The target is a PemK/MazF family toxin from a type II toxin-antitoxin system of Bacillaceae. Its binding site spans helices, strands and loops, mixing hydrophobic patches with charged side chains. The binder is an antibody Fv.

Target sequence: MEKESQISNNDSQNEKELPFLPIGTIVNARLEFKHIETGESIQSRPRPVLVLRDYGDGAVKIATITSRIEKKHVQEYGHLLEKSEEYGLKKKSAVLCTRFNIGVLAKENLSEPYAHVPFTEMKKILEKAEALNKKEHGLQIRLVSELER

Starting design: VH: EVQLQESGPSLVKPSQTLSLTCSVTGDSVSSDDWSWIRKFPGNKLEYMGYIILNDFTSYHPSLKSRISITRDTSKNQYYLQLNSVTTEDTATYYCASDDGEVWGAGTTVTVSS VL: DIVLTQSPATLSVTPGDSVSLSCRASQSIYWVLHWYQQKSHESPRLLIKYLEMKVSGIPSRFSGSGSGTDFTLSINSVETEDFGMYFCQQTNIGPLTFGGGTKLEIK

The predicted pose of the binder on its target:
């Protein structure tokens, strides 16, 4: 399933600045996914996402957060948020750090922020994302073979 | 290993459009975020803009009316187009990964009659 | 736009000296500041990302510190290969901006 970011061009008529979202901010968002076989876009229920960058033009880069921490790929590719409850997350959760789980969304479609991950934990998240990006190039070679099956 | 290389004219006349190409090897142009940066005489750097996943773009406000950044996955390239250039657009132009870890060698463009 | 002010504009040192280069932001950029080196006729080279995270292959004598609006790049025991331009960059909020640079030159 391919994750598709929902970004629209900002209209010049709506020039008032949306609130700035610092890196580490947690908001809720609906994510759009494209069904591999049919091409149909599917919208998620609102779910937590971690802000990685506010581009300043209405677009926000995010990483997905999942509570399915028992899944093997979450354990391997996620950063566990040990303090999930302090971040307003109802269940212990992880940030998915692979490039596939990072997307860009329109800021106007995000909820009000409700938590902020501090630098010391953000550093670990960024380090994992970087390590997985380098490993992901090798994995992409192997995964392409598997997907072609 | 990701590598970037700029190509395009070294001389452009005022009022014309500057068009530059960045050729990407070692990664897919569709799988990452890519930027254009220029360095003016006097060693001042300007972040011109970028193209990110799903072909969204963002541009420096001073350039927004005359800049376009696009990409072509079939050629594994992304492009800069800067309209209505003046002598103040004389600079060395770099393509780079948006995280700043990979840069092209740069191409110097002079805008002169 | 966030203005990054680098000081001093030029720093003349002898190899072996330890130096600190300053970058000040016009408003808080949290910890989202990066440092680049650019030598003559070369492309910029990323040294430090996100305040203090050293890029692979960068010598241990380079380190970053600071927070909010005040940031420092430290070079312990400058080597002859370190002379050149140093730029800070913020990516906290668009438009993304660079500092005006500090030239590190041999005394």

Nothing here is measured; every structure and outcome is a computed prediction. Binder residues are marked VH or VL and numbered sequentially along each chain, and unmarked residues belong to the target.

## Variant 1

VH N54G with VL T91S and N92F yields improved predicted binding. VL Asn92, in CDR-L3, rests against Phe20, whereas phenylalanine also covers Pro22, and an aromatic ring plausibly suits this nonpolar loop. VL position 91 still only grazes Arg53, and VH position 54 makes no lasting contact. VH Asp33 gains a hydrogen bond to Tyr55, while VH Ser31 loses one to Arg99. The substitutions share the credit, and all are carried forward.

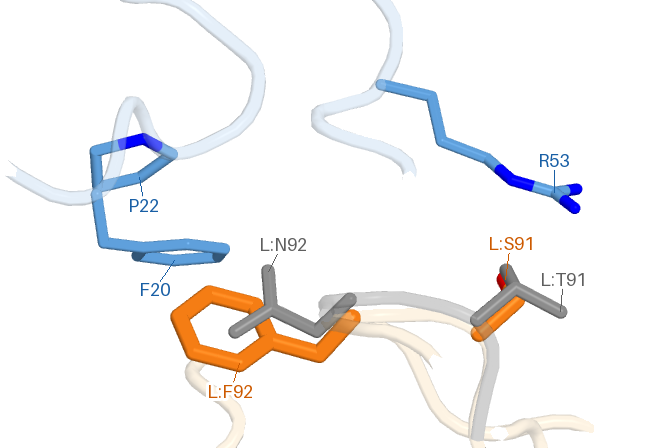
VL N92F and T91S beside Phe20, Pro22 and Arg53, with old side chains gray, new ones orange and target residues blue. These views use one predicted model apiece and draw its polar contacts as dashes; only those that persist from model to model count as bonds in the text.

## Variant 2

Should the binder carry VH D27E with VL Y50L and I93L, its predicted affinity falls sharply. Previously, VH Asp27 pairs with Arg99, VL Tyr50 lies against Leu126, and VL Ile93 meets Phe20. The variant cannot be placed reliably on the target, so the cause is unresolved. It is discarded.

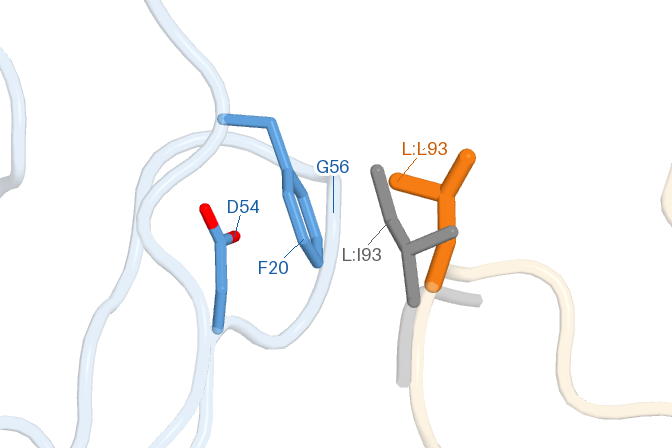
VL I93L with Phe20, Asp54 and Gly56.

## Variant 3

With VL K49G, E52Q and L96Y in place, the binder is expected to bind far worse, and the variant is dropped. The substitutions remove the charges that pair with Glu130 and Lys123 and enlarge a side chain lying against Arg53. Lost salt bridges or crowding could be responsible, but no trustworthy model of the complex emerges.

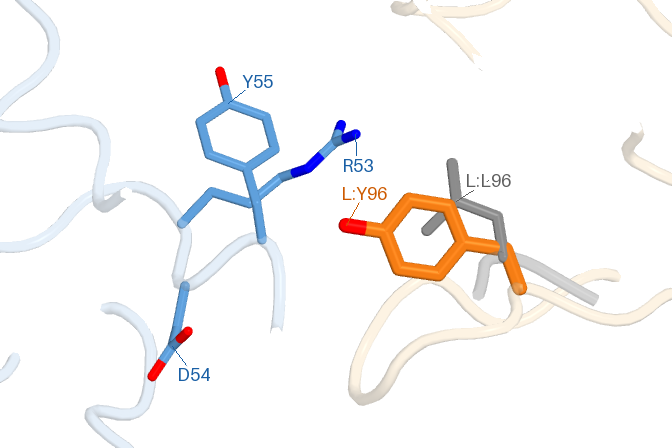
VL L96Y laid onto the earlier design's pose, near Arg53, Asp54 and Tyr55.

## Variant 4

VL Y30Q, L51Q and F92M appear detrimental to modelled binding. The glutamines only brush Pro22 and Phe119, where tyrosine and leucine sit snugly, and methionine keeps Phe20 but gives up Pro22. Thinner hydrophobic coverage is the likely cost. None is retained.

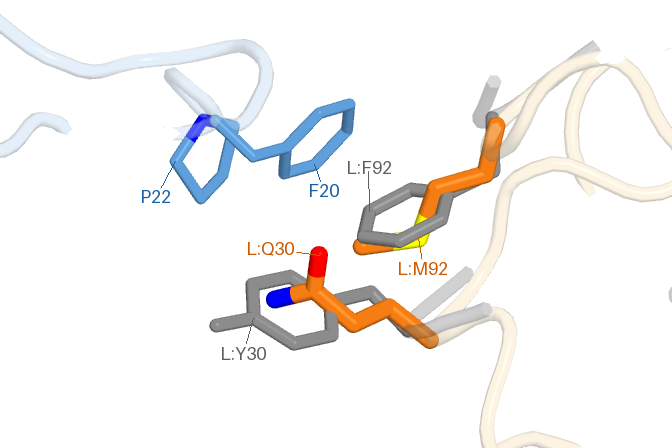
VL F92M and Y30Q beside Phe20 and Pro22.

## Variant 5

The net result of VH S58M with VL E52D and G94N is poorer predicted binding. VH Met58 adds packing against Tyr55 and Asp57, VL Asn94 hydrogen-bonds to the Tyr55 backbone, and VL Asp52 preserves the contacts with Phe119 and Lys123. VH Asp33 loses its bond to Tyr55 as VH Ser31 regains Arg99. These contacts do not explain the decline. Variant 1 remains the best design so far.

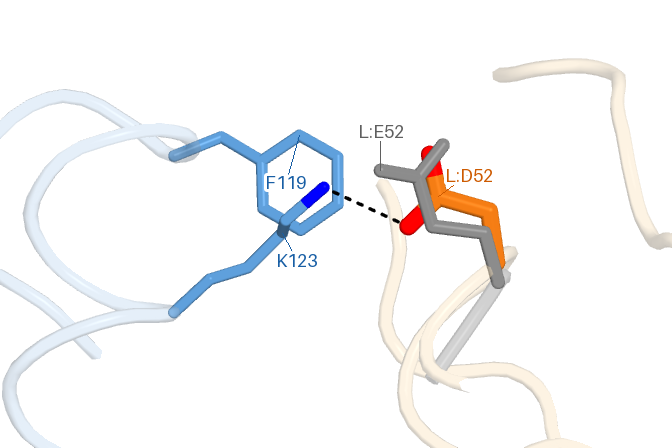
VL E52D with Phe119 and Lys123.

## Variant 6

When the binder carries VH I52L with VL W31Y and I93R, its computed affinity rises. VL Tyr31, in CDR-L1, keeps Ile23 and Phe119 but lacks tryptophan's reach to Met122 and Leu126. VH Leu52 still meets Tyr55 and Val104, and VL Arg93 still meets Phe20. The gain may be indirect, since in CDR-H2, VH Phe56 now settles against Leu105 and Ala106, and VH Ser58 against Tyr55. This becomes the best design so far.

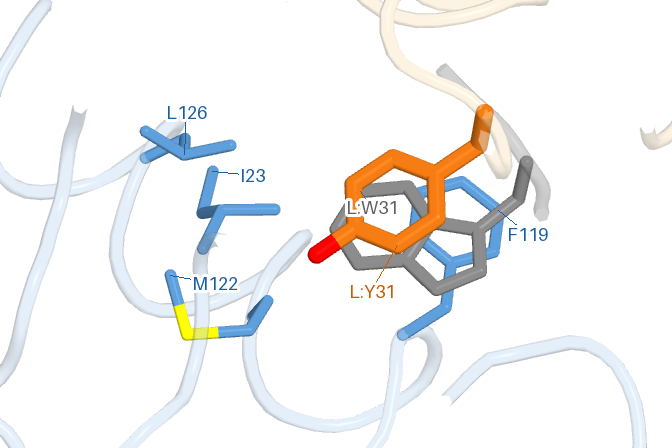
VL W31Y with Ile23, Phe119, Met122 and Leu126.

## Variant 7

With VH Y50K and VL Y31N and R93K, the binder is predicted to bind less well. VH Lys50 keeps the contact with Tyr55 but brings a positive charge close to Arg53. The small, polar VL Asn31 loses Ile23, and its neighbor VL Tyr30 leaves Pro22, while VL Lys93 stays on Phe20. Repulsion and lost packing may both contribute. The variant is set aside.

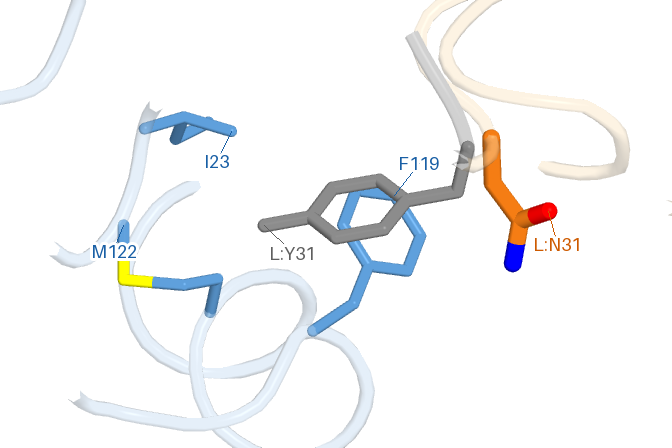
VL Y31N with Ile23, Phe119 and Met122.

## Variant 8

VH F56V with VL Y30W and V32I appears harmful to predicted binding. VH Phe56 spans the strand residues Ala59, Val104, Leu105 and Ala106, whereas valine reaches only Val104. Both new VL side chains gain Ile23, and the tryptophan adds His116, but VL Tyr31 loses Ile23. These gains seemingly fail to offset the uncovered strands, and variant 6 stands.

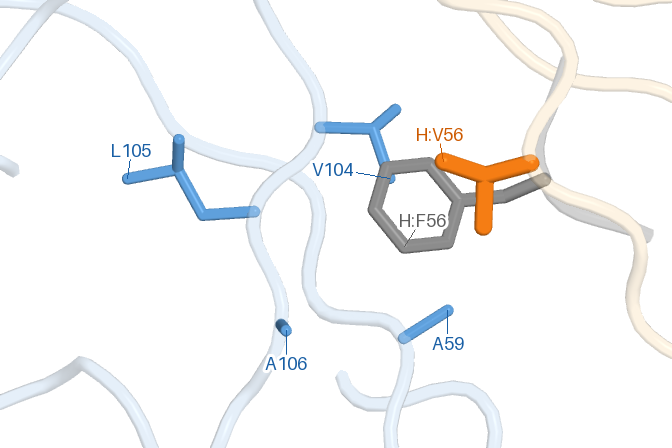
VH F56V with Ala59, Val104, Leu105 and Ala106.

## Variant 9

On balance, VL Y31F, S56P and S91L leave computed binding about the same. VL Phe31 extends to Lys123 and Leu126, and VL Leu91 presses against Arg53, while VL Pro56 gives up a faint contact with Lys134. VL Tyr30 shifts from Pro22 to Phe119, and VH Phe56 loses Ala59, so gains and losses may cancel. The substitutions are not kept.

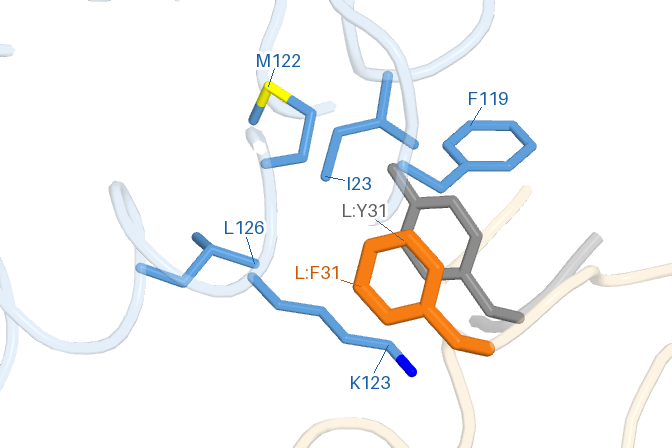
VL Y31F with Ile23, Phe119, Met122, Lys123 and Leu126.

## Variant 10

Should the binder carry VH S31D, Y50D and F56Y, its expected affinity holds roughly steady. VH Asp50 trades packing on Tyr55 for a salt bridge with Arg53, which suggests that an acid fits here more easily than lysine. The VH Asp31 backbone bonds to Arg99, and VH Tyr56 keeps the strand contacts while bonding to the Ala106 backbone. Such polar contacts may only repay the cost of shedding water. The variant is not adopted.

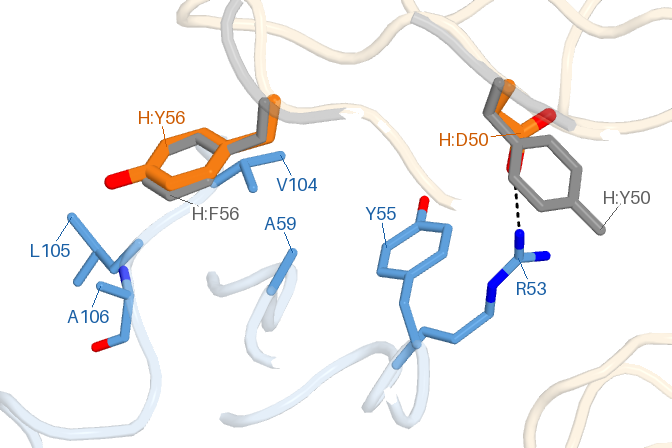
VH F56Y and Y50D with Arg53, Tyr55, Ala59 and Val104 to Ala106.

## Variant 11

With VL L51F, F92Y and G94R in place, modelled binding is much as before. VL Phe51 lies more fully against Phe119, while VL Tyr92 keeps Phe20 but loses Pro22. VL Arg94 exchanges a backbone hydrogen bond with Asp54 for a salt bridge with Asp57, and VH Asp98 loses its bridge to Lys61. The trades apparently balance, and none is carried forward.

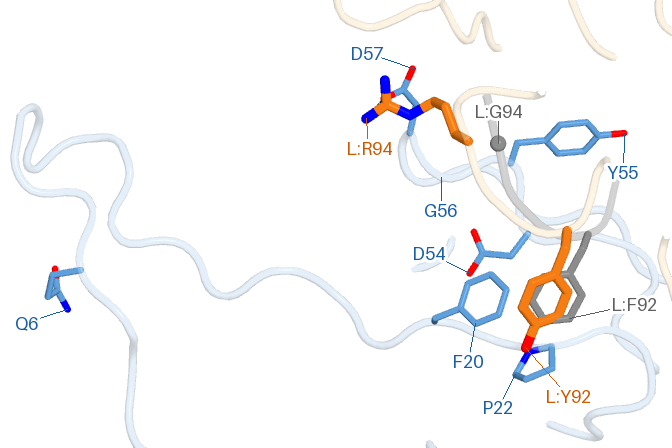
VL F92Y and G94R with Phe20, Pro22 and Asp54 to Asp57.

## Variant 12

VH F56Y and T57N with VL L96I appear inconsequential for predicted binding. VH Tyr56 again bonds to the Ala106 backbone, though it loses Ala59. VH position 57 still only skims Asp57, and VL Ile96 draws back from Arg53. Either aromatic ring seems acceptable at VH position 56. Variant 6 is still the best design so far.

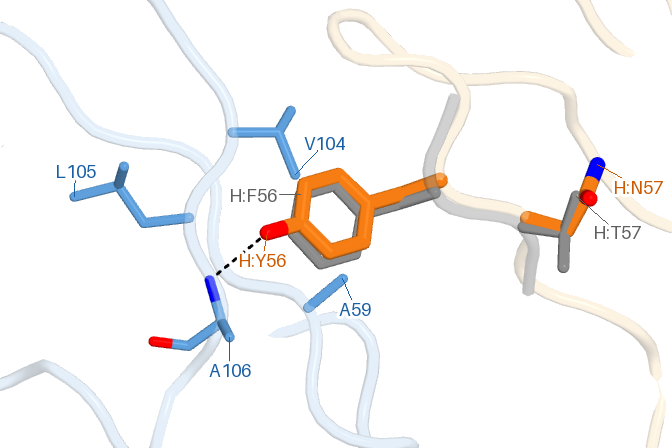
VH F56Y and T57N with Ala59, Val104, Leu105 and Ala106.

## Variant 13

The upshot of VH S31N and D33N with VL G94A is improved predicted binding. In CDR-H1, the VH Asn31 backbone bonds to Arg99, and VH Asn33 replaces a salt bridge to Lys61 with a hydrogen bond to Tyr55. VL Ala94 loses glycine's backbone bond with Asp54. Meanwhile, VH Ser58 moves its hydrogen bond from Asp57 to the Tyr55 backbone, and VH Lys64 pairs with Asp57. This rearranged polar network may explain the gain, though no substitution is isolated. All are carried forward.

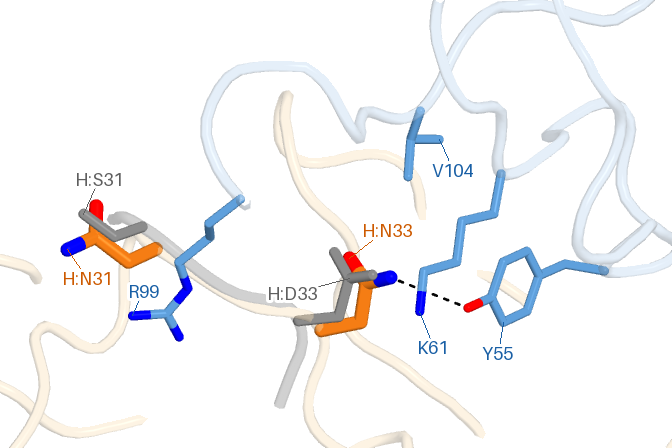
VH D33N and S31N with Tyr55, Lys61, Arg99 and Val104.

## Variant 14

If the binder takes VH N33E and L52H with VL Y31F, its predicted affinity falls. VH Glu33 keeps the bond to Tyr55 and restores a salt bridge with Lys61, and VL Phe31 matches tyrosine's contacts. VH His52, however, bonds to Asp57 and leaves Val104, while VH Leu53 loses Gly103 and VH Phe56 loses Leu105 and Ala106. Weaker strand packing probably outweighs the polar gains, and the variant is dropped.

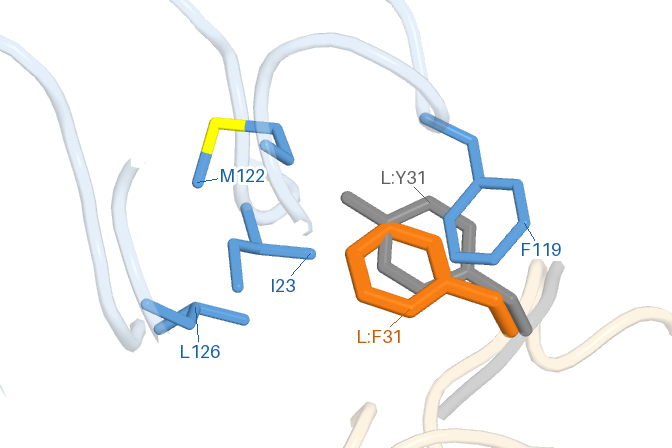
VL Y31F with Ile23, Phe119, Met122 and Leu126.

## The resulting design

Variant 13 is the best overall and is predicted to bind far better than the starting design. It carries VH S31N, D33N, I52L and N54G, and VL W31Y, T91S, N92F, I93R and G94A.

Final design: VH: EVQLQESGPSLVKPSQTLSLTCSVTGDSVSNDNWSWIRKFPGNKLEYMGYILLGDFTSYHPSLKSRISITRDTSKNQYYLQLNSVTTEDTATYYCASDDGEVWGAGTTVTVSS VL: DIVLTQSPATLSVTPGDSVSLSCRASQSIYYVLHWYQQKSHESPRLLIKYLEMKVSGIPSRFSGSGSGTDFTLSINSVETEDFGMYFCQQSFRAPLTFGGGTKLEIK

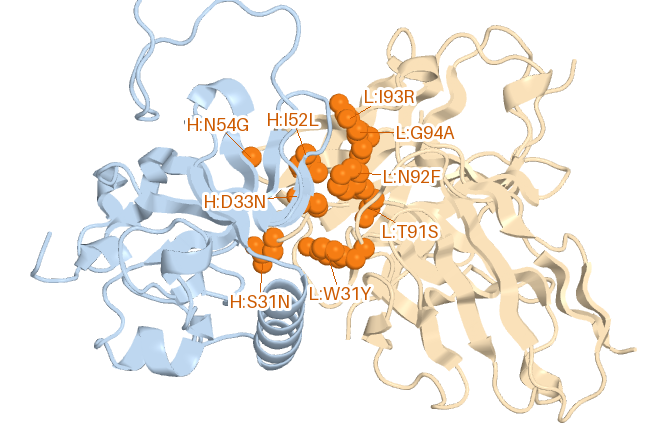
The final complex, with the target pale blue, the binder pale orange and side chains that differ from the start as orange spheres.

Because the substitutions come in groups, preferences at single positions are inferences. The predictions favor hydrophobic cover in two regions. On the strands around Val104, they favor leucine at VH 52 and an aromatic ring at VH 56. Across Phe20, Pro22, Ile23 and Phe119, they favor aromatic rings at VL 30, 31 and 92 and a nonpolar side chain at VL 51.

Around these patches, the favored design has VH Asn33 and Ser58 hydrogen-bonding to Tyr55. Its charges complement the target's: VH Asp27 with Arg99, VH Asp98 with Arg53 and Lys61, VH Lys64 with Asp57, VL Lys49 with Glu130, and VL Glu52 with Lys123. The predictions argue against small or polar replacements on the hydrophobic patches, a positive charge at VH 50 beside Arg53, removal of the VL salt bridges, and new polar contacts that come at the expense of strand packing.